# Substitutions in a minibinder against the FKBP-type domain of trigger factor

The surface covered by this binder lay on the FKBP-type prolyl isomerase domain of trigger factor from Rickettsia conorii. It was a patch of aromatic and aliphatic side chains, bordered by loops and strand residues offering acidic groups and backbone hydrogen bonds. Every structure and outcome described here was computed, not measured.

Target sequence: GDQVTIDAIGYIKEKAFEDGKLNDFKVIIGSNALIPGFEKQLIGSKTGSKVDVNVTFPENYHAKDLAGKDARFVVQIKAVHTAEPT

Starting minibinder, 78 residues: SMVEEYFKILEDFLRKKGLSEKEVKKLIKKARKFAGHPKFDKALKELAEYVLKNPDISKKEAEKQMRNLIAAGALLPN

In silico complex, binder last:
Amino acid sequence: GDQVTIDAIGYIKEKAFEDGKLNDFKVIIGSNALIPGFEKQLIGSKTGSKVDVNVTFPENYHAKDLAGKDARFVVQIKAVHTAEPT
Amino acid sequence: SMVEEYFKILEDFLRKKGLSEKEVKKLIKKARKFAGHPKFDKALKELAEYVLKNPDISKKEAEKQMRNLIAAGALLPN
């Protein structure tokens, strides 16, 4: 899938949380490297756009301080690279 | 273990870039809580290899890569 480079800040109940801050972070769409729903909300985004990504962490999530919480990530799309065919 | 070897590579690299021992220990401790997750261990390996291949990256870039590793661990699927 396409590779997107993002900045993001994650909020829980409108308070930014430290481990939710991403800078020049690369996401490969379809890789399933991140929690479900995160990558799909980036599909179709254009370079320079800002996207709200909403996710709910599972109750049994490995990051205990995030388990069961709703988070909103304000995502800035910095670059989109189309994956080359194999 | 290979995971511990990758953490040692990152610790040594961060020290060489001028982070204090306290800062290095804090970053490594945060990252270590995700060790054992297959996707995290892969990202950890990739970062360790990256810093070995790119010894001249700035202190700011090294800190950014380390913080992104930690954030990736917090965002991984179960």

The binder met this surface mainly through helix 4 and the tail after it, with Leu75 on the hydrophobic patch. Each round began from the running best, initially this starting design.

## Round 1: G73L+L75F+N78Q

In helix 4, the binder's Gly73 backbone had hydrogen-bonded to target His62, while Leu75 lay against target Leu22, Phe57 and Phe73. The terminal Asn78 had bonded to target Asn60 and His62 and rested on Tyr61. Predicted affinity was about the same, and the substitutions were not kept. Phe75 reached target Ala8, Leu34 and Phe38 but left Phe57, and Gln78 held only a backbone bond to His62. Gains and losses may have cancelled.

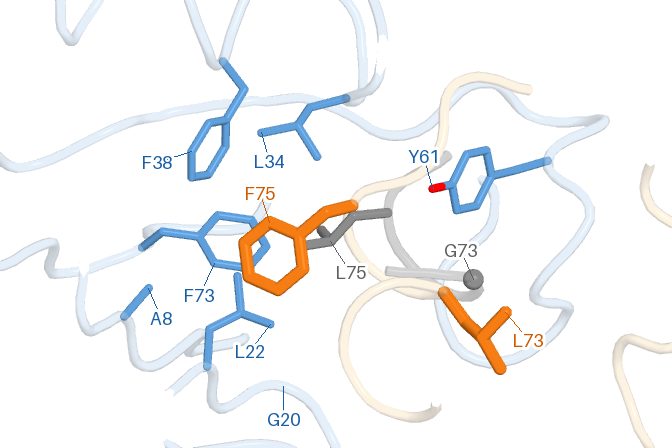
L75F and G73L, with old side chains in gray, new ones in orange, and target residues including Leu22, Phe38 and Tyr61 in blue. Throughout, dashed lines are the polar contacts of just the one model drawn; some don't hold up in repeat predictions, and the text doesn't count them.

## Round 2: L75I+N78Y

These substitutions replaced the binder's leucine on the hydrophobic patch and its asparagine bonded to target Asn60 and His62. The predicted effect was negative. Ile75 touched target Leu34 and Phe73 but no longer Leu22 or Phe57, and Tyr78 lay along target Pro58, Asn60 and Tyr61 without hydrogen bonds. Either the β-branched shape or the lost polar contacts could have been responsible.

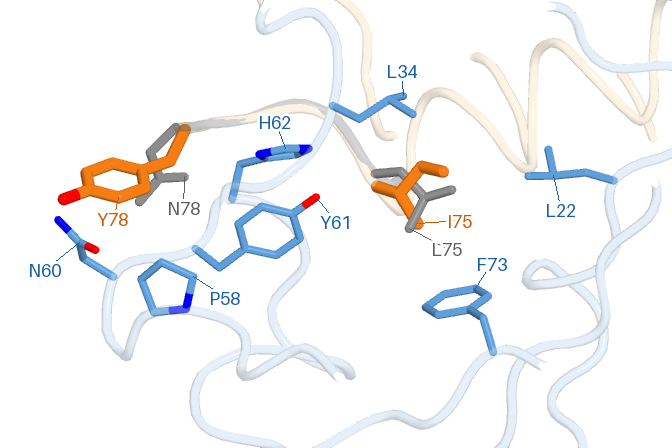
L75I and N78Y near target Leu22, Leu34, Asn60 and His62.

## Round 3: N68S

Asn68 in binder helix 4 had hydrogen-bonded to the backbone of target Asn23 and leaned on Phe25. Serine was predicted to destabilize the complex. The binder could not be placed reliably, but serine is plausibly too short to serve both contacts.

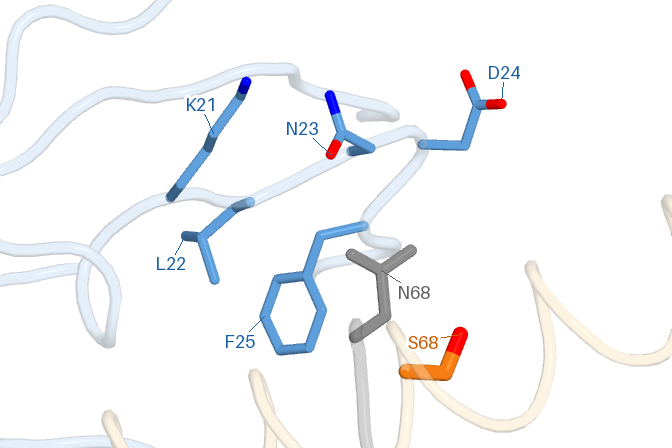
N68S beside target Asn23, Asp24 and Phe25.

## Round 4: I70E+P77Y

Ile70 in helix 4 had only grazed target Asp19, and Pro77 in the binder's tail had sat against target Ala33 and Leu34. Predicted affinity was much lower, with no dependable binding geometry. Glutamate near Asp19 may have brought charge repulsion, although its effect was not separated from the tyrosine's.

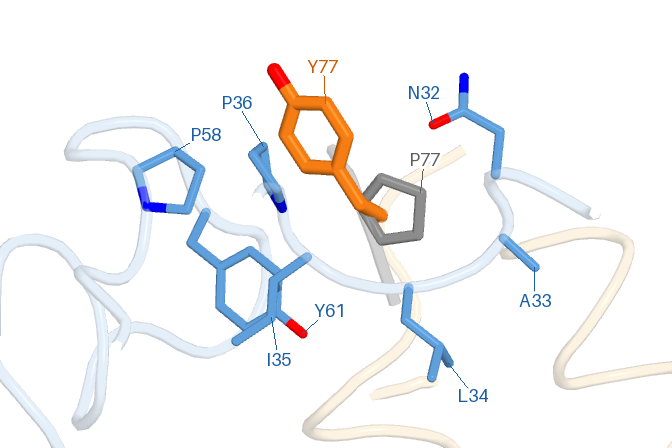
P77Y with target Ala33, Leu34, Ile35 and Pro36.

## Round 5: A71E+A74V+L76Y

The binder's Ala71 had touched target Leu22, while the backbones of Ala74, also in helix 4, and Leu76, just beyond it, had bonded to target Tyr61. Together the substitutions had a negative predicted effect. The arrangement of the complex was uncertain, so the cost of putting a charge against Leu22 is only one possible explanation.

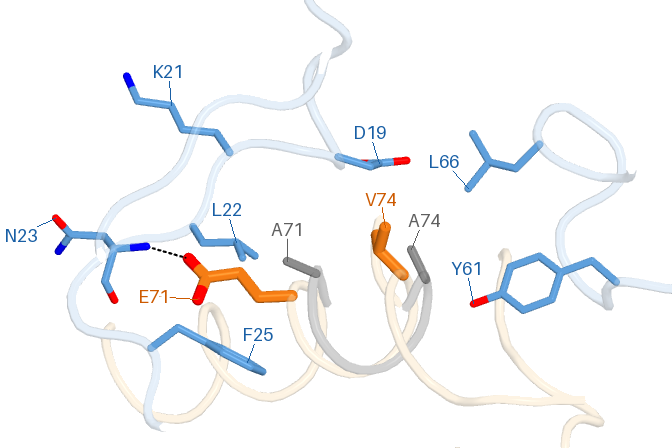
A74V and A71E near target Asp19, Leu22, Tyr61 and Leu66.

## Round 6: K30H+P77F+N78A

Lys30 in binder helix 2 had formed a salt bridge with target Glu18, and the tail's Pro77 and Asn78 had met the target loops around Ala33 and Asn60. Predicted affinity fell, and no trustworthy contacts emerged. Histidine is mostly neutral and alanine has no polar side chain, so interactions may have been lost at both sites.

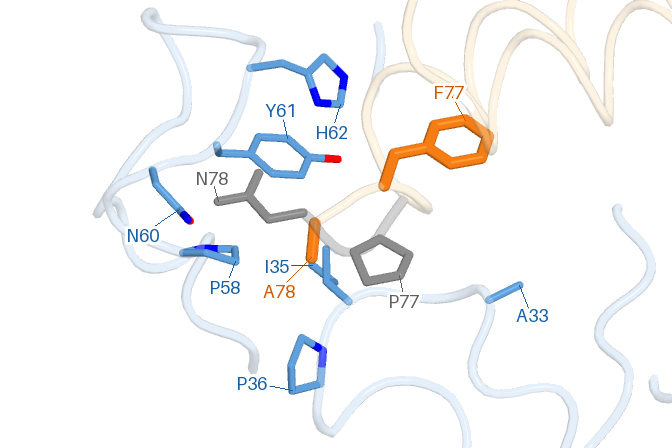
P77F and N78A among target Ala33, Pro36, Asn60 and His62.

## Round 7: K64H

Lys64 in binder helix 4 had lain along target Asn23 and Asp24, pairing with the latter's charge. This substitution was predicted to destabilize the complex. His64 merely brushed Asn23. The missing salt bridge was the likely cause, and a new one between binder Arg67 and target Glu18 apparently did not compensate.

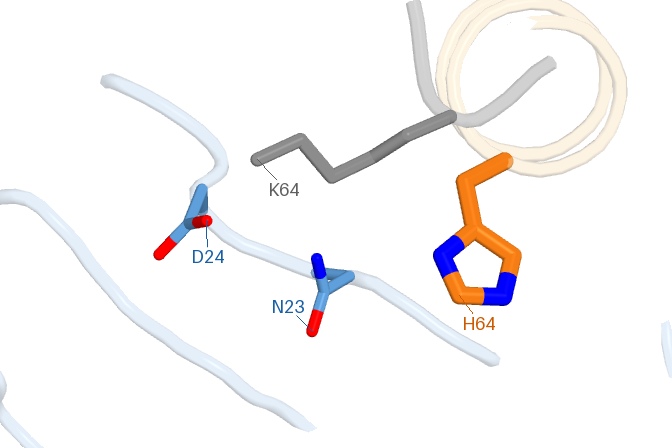
K64H next to target Asn23 and Asp24.

## Round 8: F34S

Phe34 in binder helix 2 had rested on target His62. The predicted effect was roughly neutral, and the running best stood. Ser34 found no lasting partner, while binder Lys30 gained contact with target Asp19 and binder Arg67 paired with Glu18. The ring therefore seemed dispensable.

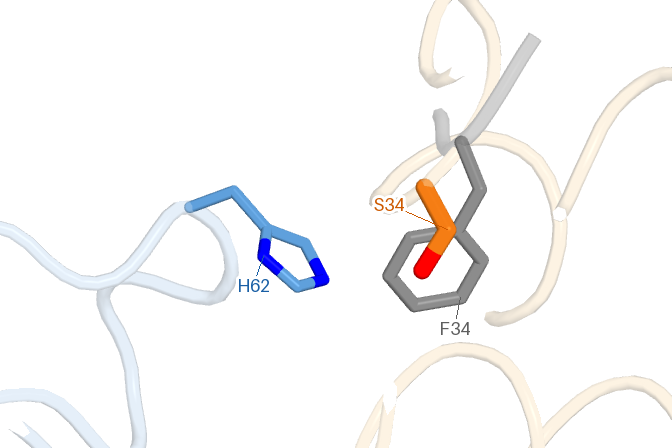
F34S opposite target His62.

## Round 9: L76M+P77Y

In the binder's tail, Leu76 had bonded through its backbone to target Tyr61, and Pro77 had touched target Ala33 and Leu34. Predicted affinity was probably lower. Met76 kept its bond, and Tyr77 added a backbone bond to Ala33 and wider packing, but binder Asn78 lost contacts with target Tyr61 and the His62 backbone. The bulky ring may have gained its contacts at its neighbor's expense.

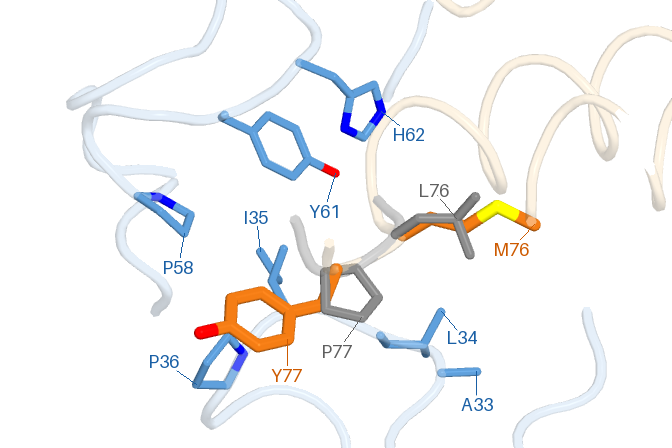
P77Y and L76M with target Ala33, Pro36, Pro58 and Tyr61.

## Round 10: K30R+N68I+P77L

The binder's Lys30, Asn68 and Pro77 had engaged target Glu18, the Asn23 strand and the Ala33 loop, respectively. The predicted effect was strongly negative, and the binder's position was left unresolved. Isoleucine cannot make asparagine's side-chain hydrogen bond, a loss consistent with round 3, though the other substitutions may have contributed.

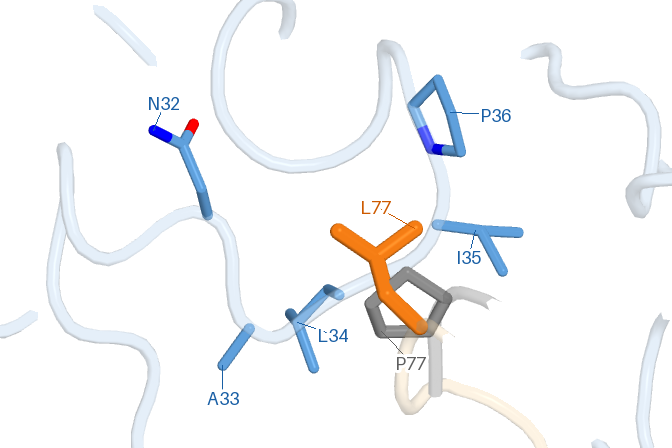
P77L beside target Asn32, Ala33 and Leu34.

## Round 11: F34Y+K39Y

Binder Phe34 had contacted target His62, and Lys39 in helix 3 had bonded to the backbone of target Asn32. Predicted affinity hardly moved, so neither substitution was retained. Tyr34 added a hydrogen bond to target Asp19 and contact with Ala63, while Tyr39 traded its bond for packing against target Ala33. Both positions appeared tolerant.

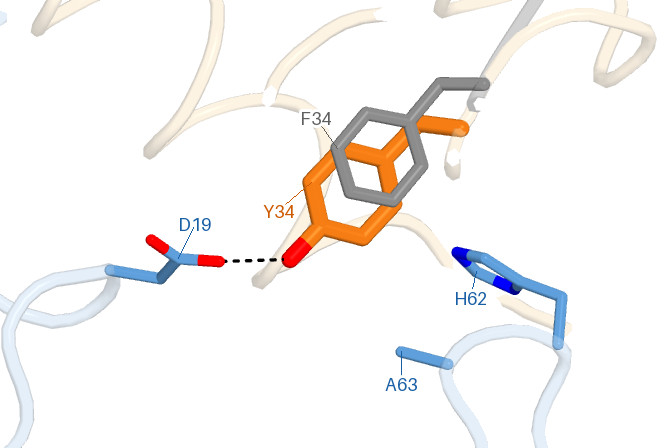
F34Y with target Asp19, His62 and Ala63.

## Round 12: L19F

Leu19, in a binder loop, had made no persistent contact with the target. The predicted stability of the complex was essentially unchanged, and the starting design remained the running best. Phe19 also stayed clear of the target, which probably explains the indifference.

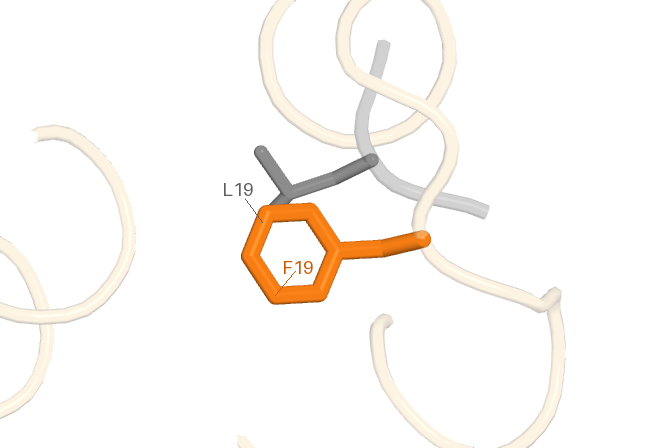
L19F, with no target residue near enough to be drawn.

## Round 13: R32K+A72L+P77N

Arg32 in binder helix 2 had no regular target partner, Ala72 in helix 4 had touched target Phe25, and Pro77 had lain on target Ala33 and Leu34. The predicted effect was positive, and all three substitutions entered the running best.

Lys32 remained off the interface, and Leu72 presented a larger hydrophobic group to Phe25. Asn77 made a backbone-to-backbone bond with Ala33 and packed against target Leu34 and Ile35. Tyr77 had made that bond in round 9 without evident benefit, so the bond alone is an unlikely explanation. A compact residue at 77, the leucine at 72, or both may have helped.

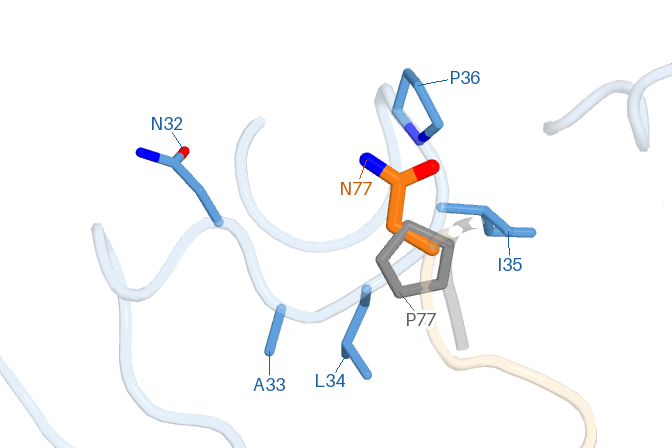
P77N alongside target Ala33, Leu34 and Ile35.

## Round 14: H37L+A74L

His37, in the loop between binder helices 2 and 3, had lacked a consistent target contact, and Ala74 had offered only its backbone bond to target Tyr61. Predicted affinity was much higher, and both leucines were carried forward.

Leu37 settled against target His62. Leu74 kept the backbone bond and reached target Asp19 and Leu66, while binder Lys30 gained contacts with Glu18 and Asp19. The leucines probably buried surface that had been left uncovered, although neither was tested alone.

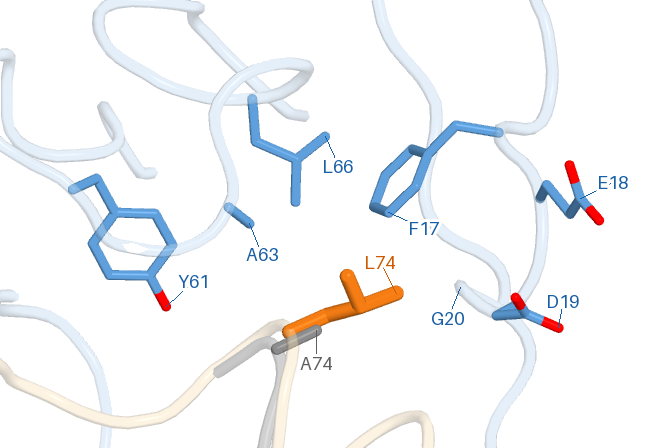
A74L among target Phe17, Asp19, Tyr61 and Leu66.

## Round 15: N68T+L76W

Binder Asn68 had still held target Asn23 and Phe25, and the Leu76 backbone had still bonded to target Tyr61. The pair was predicted to destabilize the complex greatly and was dropped. No reliable model of the contacts resulted. Threonine may lack asparagine's reach, as serine seemed to, and tryptophan may have crowded the tail.

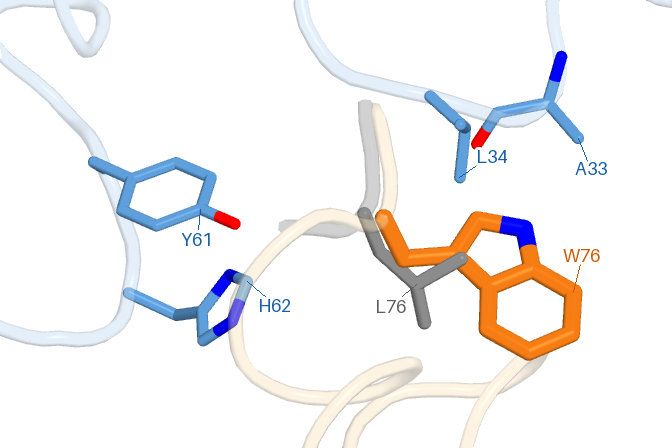
L76W near target Ala33, Leu34, Tyr61 and His62.

## Round 16: L52Q

Leu52 in binder helix 3 had no sustained contact with the target. Glutamine was predicted to stabilize the complex and was kept. Gln52 had no such contact either, so the interface does not explain the gain.

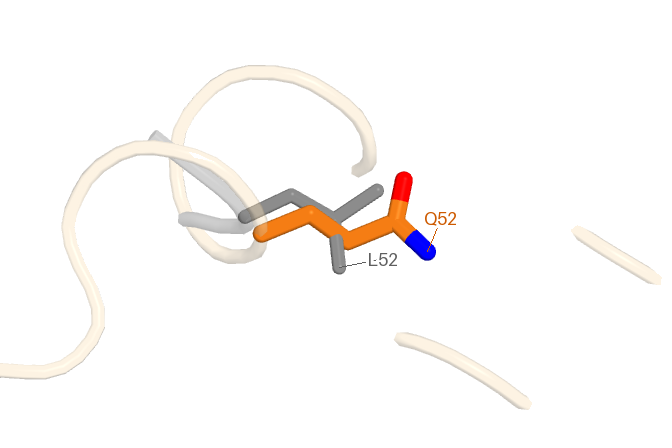
L52Q, with no target residue within drawing distance.

## The design with R32K+H37L+L52Q+A72L+A74L+P77N

The best design overall combined the substitutions of rounds 13, 14 and 16. Its predicted affinity was much higher than the starting design's, and its interface was modelled with confidence.

Final sequence: SMVEEYFKILEDFLRKKGLSEKEVKKLIKKAKKFAGLPKFDKALKELAEYVQKNPDISKKEAEKQMRNLIALGLLLNN

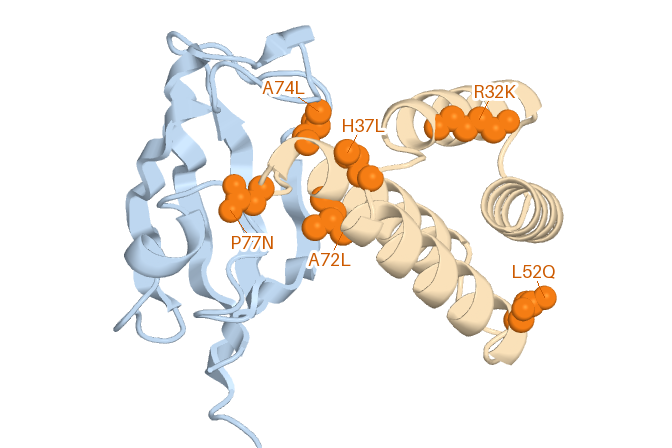
The whole final complex, with the target pale blue, the binder pale orange and the side chains that differ from the start as orange spheres.

## What this target wants from a binder

The predictions favored a hydrophobic end to helix 4, with Leu72 on target Phe25, Leu74 against target Asp19 and Leu66, and Leu75 among target Leu22, Phe38, Phe57 and Phe73. Nearby, binder Leu37 covered target His62. The backbone of binder residues 73 to 77 supplied hydrogen bonds to target Ala33, Ile35, Tyr61 and His62, and the favored tail ended in two compact asparagines.

Around this core, the predictions favored polar side chains of suitable reach: Asn68 for the target's Asn23 backbone and Lys64 for Asp24, each supported by a single substitution. Lys30 paired with target Glu18 and Asp19 but was never tested alone. Binder position 34 was permissive.

The predictions argued against replacing Asn68 or removing the charge at 64. With less certainty, because they came in combinations, they also disfavored glutamate at 70 or 71, isoleucine at 75, aromatic rings at 76 to 78 and leucine at 77.